# Shaping a minibinder for a Bacteroidota ATPase/kinase-like protein

The target is an NAD metabolism ATPase/kinase-like protein from Bacteroidota, and the sequence used here may be just one domain of it.

Target sequence: MLRIALTGPESTGKTTLAEQLAQHYNTAWVPERARTYLAELGKPYQEKDLLQIARQQMAQEDELARQAKGLLFCDTDLLVMKIWSQVKYGRVNEWILEELEKKRYDHYLLLYPDLPWTPDPQREHPHLREQMFRLYQGELKKLKRPYTIIQGEGEDRLQAAIRAIDRIVAS

The binding site is mostly helical. It spans target residues Lys82 to Tyr89 and Gln131 to Lys142, along with the loop residues Gly90, Arg91, His125 and Leu128. The binder is a helical protein of 72 residues.

Starting design: QEEEEALRRLRRLLREYVRYLKREDPDFESDREKYYEKVAQFLLYILKNNGDLLDYFSADELFAEFRRAVRQ

Folding the sequences together gives this model.
Amino acid sequence: MLRIALTGPESTGKTTLAEQLAQHYNTAWVPERARTYLAELGKPYQEKDLLQIARQQMAQEDELARQAKGLLFCDTDLLVMKIWSQVKYGRVNEWILEELEKKRYDHYLLLYPDLPWTPDPQREHPHLREQMFRLYQGELKKLKRPYTIIQGEGEDRLQAAIRAIDRIVAS
Amino acid sequence: QEEEEALRRLRRLLREYVRYLKREDPDFESDREKYYEKVAQFLLYILKNNGDLLDYFSADELFAEFRRAVRQ
């Protein structure tokens, strides 16, 4: 059983790619819990909500791992929660840090922000997506996690990801 | 070489920023919530203005250097 994390800045197509990979390999994928958690919350989130999201994401990942057929594609990992906590609060809950030290994933697909920019309040500075990417890459390097940068659009993007996964499976 | 220059630049930025903070809002040295608020503000400043430093430093390393500058 191999767990593959899709990580990187927002609006880089992580969800679409995770779903496409699961279809290609006839296996399961793990949706991002943050989206549904915040919709259900119905009010401004607090720092404690990031911890709850992180815990629920890991629990959902473990549940869906039982349905996986040799590969599991995870739409988000705890790096997203760590970087979110750092940017918003200047600190990170200890549980998130402890879980990140565990070698949970066999490989990371780090998505480069080369998709068209879309307006939202937190992206009025388009260069920030590239700086956010640097934060993700820096974390993977410091933790010495194996990763592949995924660039491009549409079918080319999917084929690049498939080639990376095929190399990992063959090794 | 490049890493050493990046560290010197980071420490210069922090020395100036922390000196400013100690003058304008000294409560951050004794108020835990204000401290982390300033840490987050510094990270945002790096993201907006000095993003090339992220080629050399993680956010954790930036936070450690912030802490070091405050203690000086």
């Amino acid at each position: 059983m191999l767990r593959i994390a899709l990580t990187g800045p927002e609006s880089t197509g992580k969800t679409t790619l995770a779903e496409q990979l699961a279809q290609h390999y006839n296996t399961a994928w793990v949706p991002e819990r943050a989206r549904t958690y915040l919709a259900e919350l119905g009010k401004p989130y607090q720092e404690k909500d990031l911890l709850q999201i992180a815990r629920q994401q890991m629990a959902q990942e473990d549940e869906l791992a039982r349905q996986a057929k040799g590969l599991l594609f995870c739409d988000t990992d705890l790096l997203v929660m760590k970087i979110w906590s750092q940017v918003k609060y200047g600190r990170v809950n200890e549980w998130i840090l402890e879980e990140l030290e565990k070698k949970r994933y066999d490989h990371y697909l780090l998505l480069y922000p080369d998709l068209p920019w879309t307006p939202d309040p937190q992206r009025e500075h388009p260069h920030l997506r590239e700086q956010m990417f640097r934060l993700y890459q820096g974390e993977l390097k410091k933790l010495k996690r194996p990763y592949t940068i995924i660039q491009g659009e549409g079918e080319d993007r999917l084929q690049a990801a498939i080639r990376a996964i095929d190399r990992i499976v063959a090794s | 070489q490049e890493e050493e220059e990046a560290l010197r630049r980071l420490r210069r930025l922090l020395r100036e920023y922390v000196r400013y903070l100690k003058r304008e809002d000294p409560d951050f040295e004794s108020d835990r919530e204000k401290y982390y608020e300033k840490v987050a503000q510094f990270l945002l400043y790096i993201l907006k203005n000095n993003g090339d430093l992220l080629d050399y430093f993680s956010a954790d390393e930036l936070f450690a250097e912030f802490r070091r500058a405050v203690r000086q």

Every structure, and every gain, loss or tie in binding, is a computational estimate rather than a measurement.

## 1. Ser58 to Thr

Q: Does the Ser58 to Thr variant retain less predicted affinity for the target than the starting design?

A: No, it is predicted to hold more. In the loop before the binder's fourth helix, Ser58 only grazes the target's Lys142. Threonine rests against both Lys142 and Gly138. Its extra methyl group probably fills space beside the target helix while the hydroxyl is preserved. This variant becomes the best design so far.

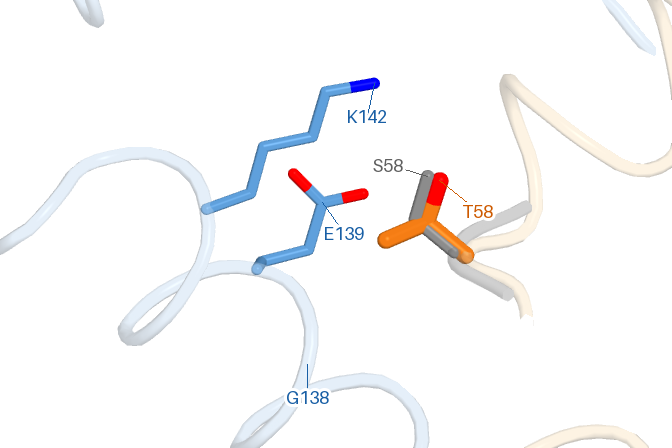
Ser58 to Thr near Gly138, Glu139 and Lys142, with the old side chain in gray, the new one in orange and target residues in blue. Each close-up shows one of several predicted models, with close polar atoms joined by dashes; the discussion ignores those that don't recur across predictions.

## 2. Leu47 to Ile

Q: True or false: the Leu47 to Ile variant is predicted to bind less tightly than the best design so far.

A: False; predicted binding is roughly equal. Leu47, in the binder's second helix, lies against the target's Gln131, Met132 and Leu135. Isoleucine gives up Met132 but keeps the others, and the binder's Asp55 gains packing against the target's Arg134. The patch seems to accept either hydrophobic shape. Leu47 stays.

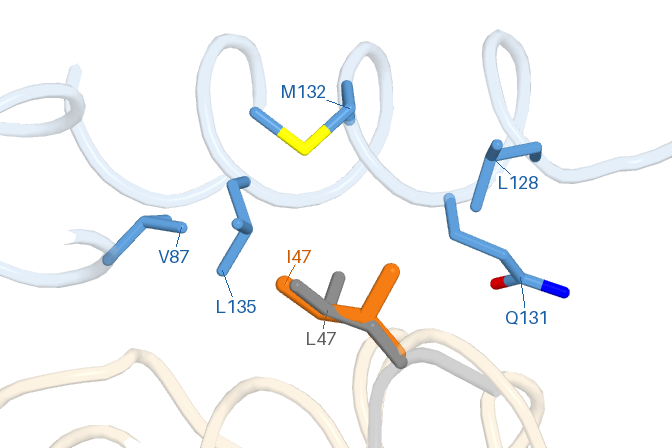
Leu47 to Ile beside the target's Gln131, Met132 and Leu135.

## 3. Tyr36 to Val and Glu61 to Gln

Q: Is Tyr36 to Val, together with Glu61 to Gln, expected to enhance or reduce affinity?

A: It is expected to reduce it sharply, and the binder cannot be placed with confidence. Tyr36, in the second helix, normally leans on the target's Arg91, while Glu61, in the fourth, forms a salt bridge with the target's Lys142. Valine has less reach and glutamine has no charge, so either mutation could be responsible. Neither is kept.

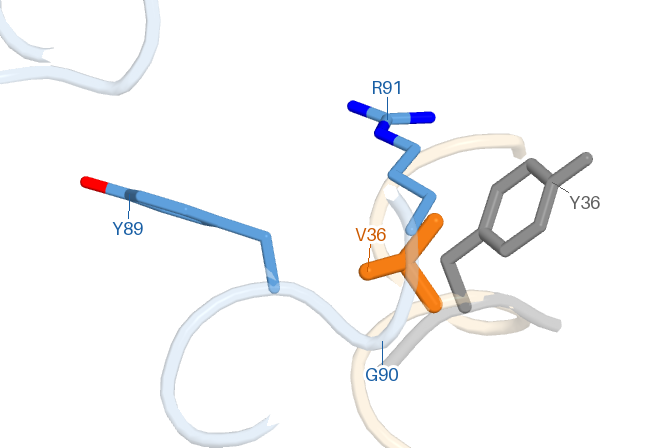
Tyr36 to Val near the target's Tyr89, Gly90 and Arg91, laid onto the earlier design's pose.

## 4. Ala59 to Pro

Q: Does the Ala59 to Pro variant retain less predicted affinity than the best design so far?

A: Yes, it is predicted to retain less. Ala59 begins the fourth helix and touches the target's Gln86. Proline keeps that contact and also reaches Leu135, so the contacts do not explain the drop. Its rigid ring may constrain the neighboring backbone unfavorably. Ala59 stays.

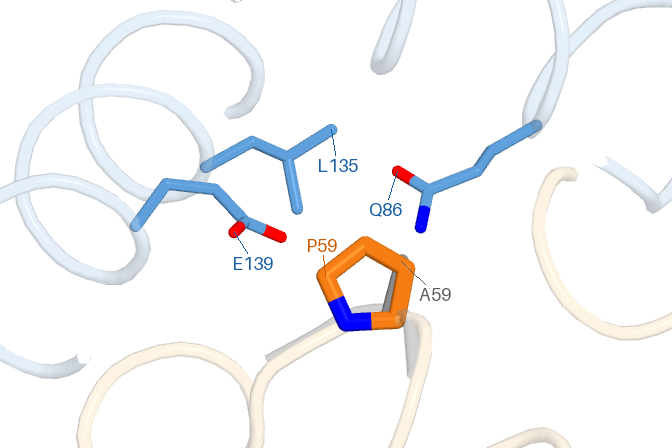
Ala59 to Pro among the target's Gln86, Leu135 and Glu139.

## 5. Ala40 to Leu

Q: True or false: the Ala40 to Leu variant is predicted to bind less tightly than the best design so far.

A: True, it is predicted to bind far less tightly, and no reliable binding pose emerges. Ala40 sits in the second helix, right against the target's Tyr89. Leucine probably needs more room than this close approach allows, so it is dropped.

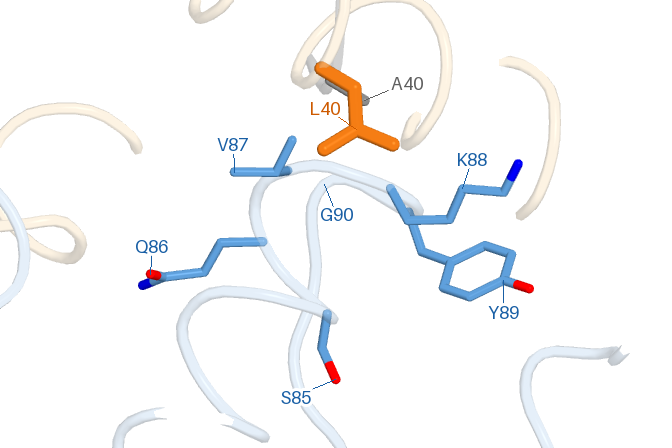
Ala40 to Leu near target residues Ser85 through Gly90, laid onto the earlier design's pose.

## 6. Phe63 to Leu

Q: Is Phe63 to Leu expected to be affinity-enhancing or affinity-reducing?

A: It is expected to be reducing. From the fourth helix, Phe63 covers the target's Gln86 and Gly90. Leucine merely brushes Gln86, and the binder's Ala59 loses its own contact with that residue. A broad, flat ring seems to suit the surface that glycine leaves exposed. Phe63 stays.

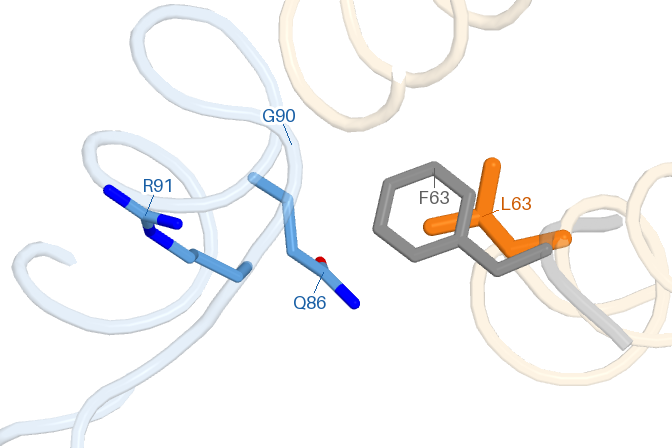
Phe63 to Leu facing the target's Gln86, Gly90 and Arg91.

## 7. Asp52 to Thr and Leu54 to Asn

Q: Does the variant with Asp52 to Thr and Leu54 to Asn retain less predicted affinity than the best design so far?

A: Yes, it is predicted to retain much less, and its placement is uncertain. Both positions are in the third helix. Asp52 hardly meets the target's Arg134, whereas Leu54 nestles against Gln131, Arg134 and Leu135. Putting a polar amide in that hydrophobic contact is the likelier cause, though losing a negative charge near Arg134 may contribute. Both mutations are discarded.

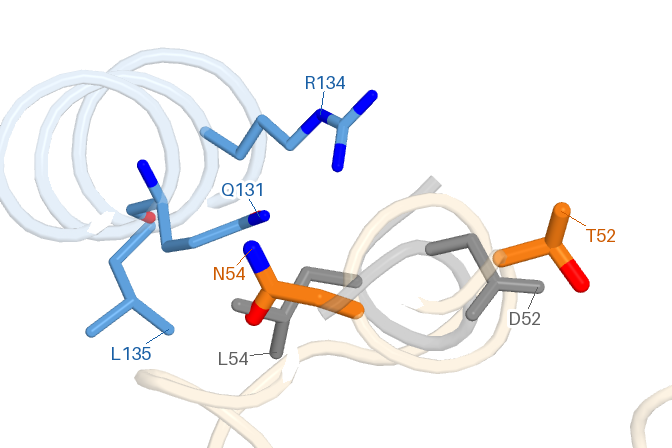
Leu54 to Asn and Asp52 to Thr near the target's Gln131, Arg134 and Leu135, laid onto the earlier design's pose.

## 8. Leu47 to Thr and Asp60 to Lys

Q: True or false: the variant with Leu47 to Thr and Asp60 to Lys is predicted to bind less tightly than the best design so far.

A: True, predicted binding is far weaker, with no dependable pose. Threonine offers less hydrophobic surface than Leu47 to the target's Met132 and Leu135. Asp60, in the fourth helix, forms a salt bridge with the target's Lys82 and a hydrogen bond with Gln86, despite lying near the like-charged Glu139. Lysine there would probably repel Lys82. The two effects cannot be separated, and neither mutation is kept.

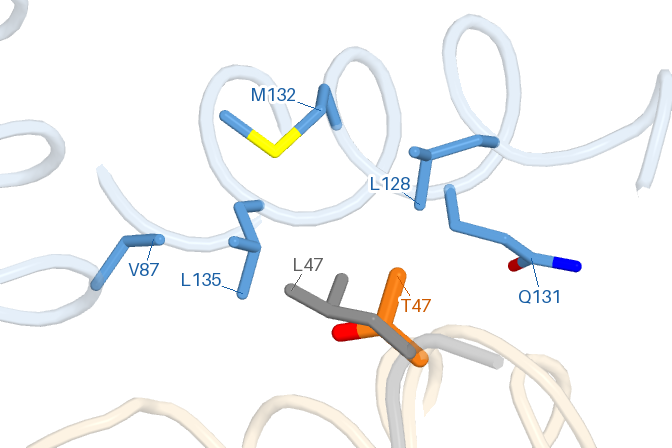
Leu47 to Thr near the target's Gln131, Met132 and Leu135, laid onto the earlier design's pose.

## 9. Thr58 to Ile

Q: Is Thr58 to Ile expected to be affinity-enhancing or affinity-reducing?

A: It is expected to be strongly reducing, and the model finds no convincing pose. Thr58 fits against the target's Gly138 and Lys142. Isoleucine is branched in the same way but is longer and lacks the hydroxyl, so crowding, lost polarity or both may be at work. Thr58 stays.

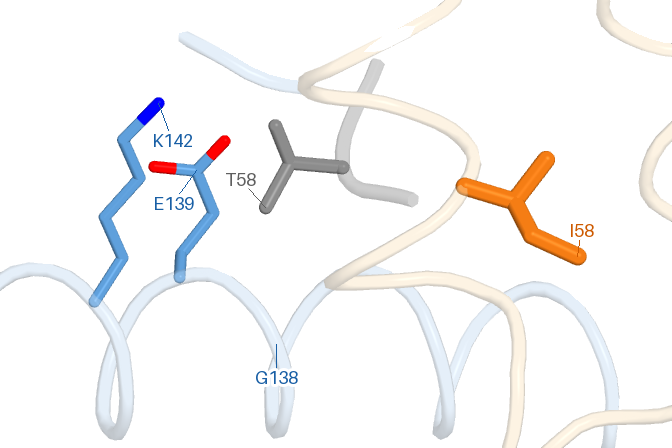
Thr58 to Ile near the target's Gly138, Glu139 and Lys142, laid onto the earlier design's pose.

## 10. Gly51 to Trp and Asp60 to Arg

Q: Does the variant with Gly51 to Trp and Asp60 to Arg retain less predicted affinity than the best design so far?

A: Yes, it is predicted to retain far less, and its position on the target is unresolved. Gly51, in the third helix, hydrogen-bonds through its backbone to the target's Arg134, and tryptophan may be too bulky there. Arginine at 60 would face the target's Lys82 with a like charge. Both variants that make position 60 positive fare badly, but each carries a second mutation, so charge reversal is only a suspect. Gly51 and Asp60 stay.

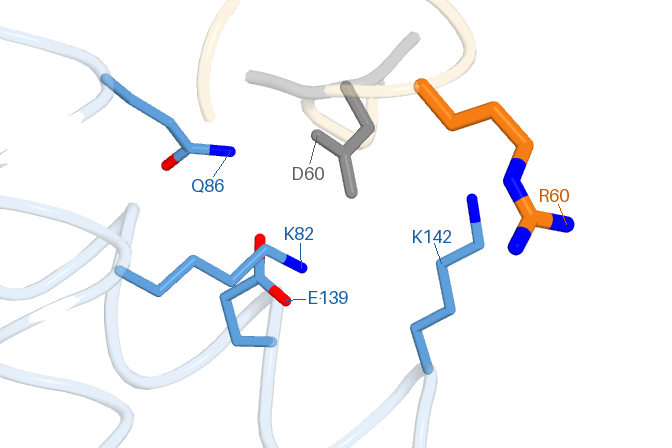
Asp60 to Arg near the target's Lys82, Gln86, Glu139 and Lys142, laid onto the earlier design's pose.

## 11. Thr58 to Val

Q: True or false: the Thr58 to Val variant is predicted to bind less tightly than the best design so far.

A: True, it is predicted to bind less tightly. Valine still touches the target's Gly138 but trades Lys142 for Glu139. Since valine is nearly threonine's size, the hydroxyl appears to matter in this charged neighborhood. Isoleucine's larger loss suggests that added bulk is a further cost. Thr58 stays.

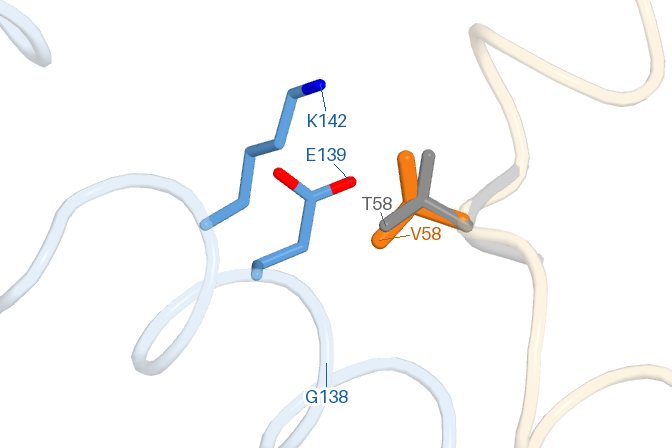
Thr58 to Val beside the target's Gly138, Glu139 and Lys142.

## 12. Val39 to Gln and Asn50 to Ala

Q: Is Val39 to Gln, together with Asn50 to Ala, expected to enhance or reduce affinity?

A: It is expected to enhance it. Val39, in the second helix, simply rests on the target's Gly90, whereas glutamine hydrogen-bonds to that residue's backbone. Position 50, in a binder loop, has no lasting target contact as either residue. The new hydrogen bond is a plausible explanation, but an indirect effect of Ala50 cannot be excluded. Both mutations carry forward into the new best design so far.

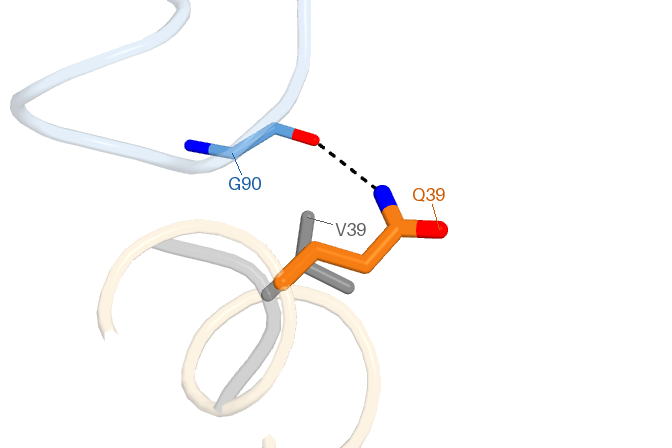
Val39 to Gln next to the target's Gly90.

## 13. Ala40 to Ser and Gly51 to Ser

Q: Does the variant with Ala40 to Ser and Gly51 to Ser retain less predicted affinity than the best design so far?

A: No, it is predicted to retain about the same. Ala40 now only skims target residues Gln86 through Gly90, and serine there hydrogen-bonds to the backbone of Val87. Ser51 keeps the backbone bond to the target's Arg134, adds another hydrogen bond to it and touches Gln131. The binder's Leu44 gains contact with Val87, while its Leu47 loses Met132.

Small side chains seem to fit both positions. The new bonds may only repay the cost of shedding water from the hydroxyls. Neither mutation is adopted.

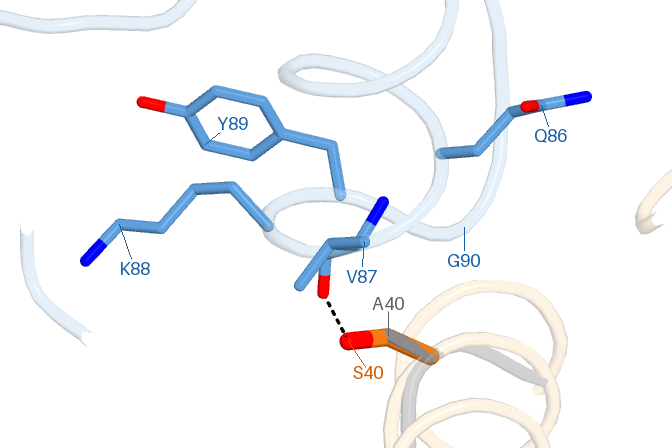
Ala40 to Ser alongside target residues Gln86 through Gly90.

## 14. Leu47 to Ile

Q: True or false: with Gln39 and Ala50 now present, the Leu47 to Ile variant is predicted to bind less tightly than the best design so far.

A: False; predicted binding is roughly equal. Isoleucine again keeps the target's Gln131 and Leu135 and lets go of Met132. The repeat suggests that the Met132 contact is dispensable when the side chain remains similarly large and hydrophobic. Leu47 stays.

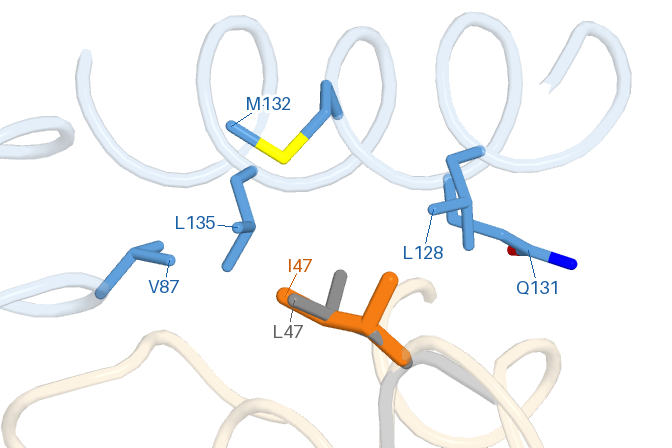
Leu47 to Ile amid the target's Val87, Leu128, Gln131, Met132 and Leu135.

## 15. Arg23 to Lys and Tyr36 to His

Q: Is Arg23 to Lys, together with Tyr36 to His, expected to enhance or reduce affinity?

A: It is expected to do neither. Position 23, in the first helix, makes no sustained target contact before or after. His36 lies against the target's Arg91 as tyrosine does and adds a hydrogen bond to it. Either flat ring appears to suit the arginine, in contrast to the earlier valine, although both substitutions came with a second mutation. The best design so far is unchanged.

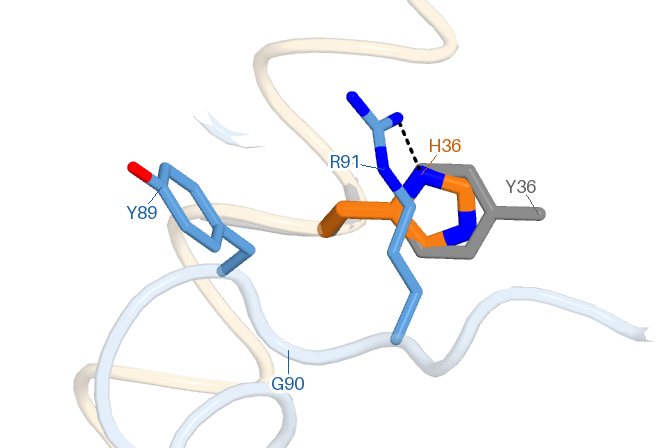
Tyr36 to His near the target's Tyr89, Gly90 and Arg91.

## What this target wants from a binder

The best design overall is variant 12, which carries Val39 to Gln, Asn50 to Ala and Ser58 to Thr. It is predicted to bind more tightly than the starting design, with a confidently modelled interface.

Final design: QEEEEALRRLRRLLREYVRYLKREDPDFESDREKYYEKQAQFLLYILKNAGDLLDYFTADELFAEFRRAVRQ

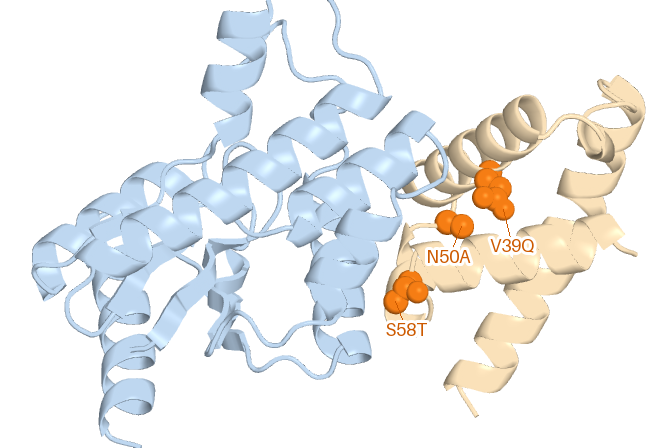
The final complex, with the target in pale blue, the binder in pale orange and the side chains that differ from the start as orange spheres.

The predictions favor a hydrophobic center, with binder Leu47 (or isoleucine) and Leu54 around the target's Leu135, and binder Leu43 against its Gln86 and Val87. They favor rings near the target's Gly90 and Arg91, with phenylalanine at binder position 63 and tyrosine or histidine at 36.

Around that center, they favor threonine at 58 and, probably, glutamine at 39. The modelled interface also pairs binder Glu33, Asp55 and Asp60 with the target's Arg91, Arg134 and Lys82, respectively, though none of these salt bridges is tested alone. Binder positions 40 and 51 appear to need small residues.

The predictions disfavor leucine at 40 or 63, proline at 59, and valine or especially isoleucine at 58. Paired mutations give more tentative warnings against polar residues at 47 and 54, tryptophan at 51, a positive charge at 60, and removing the ring at 36 or the charge at 61.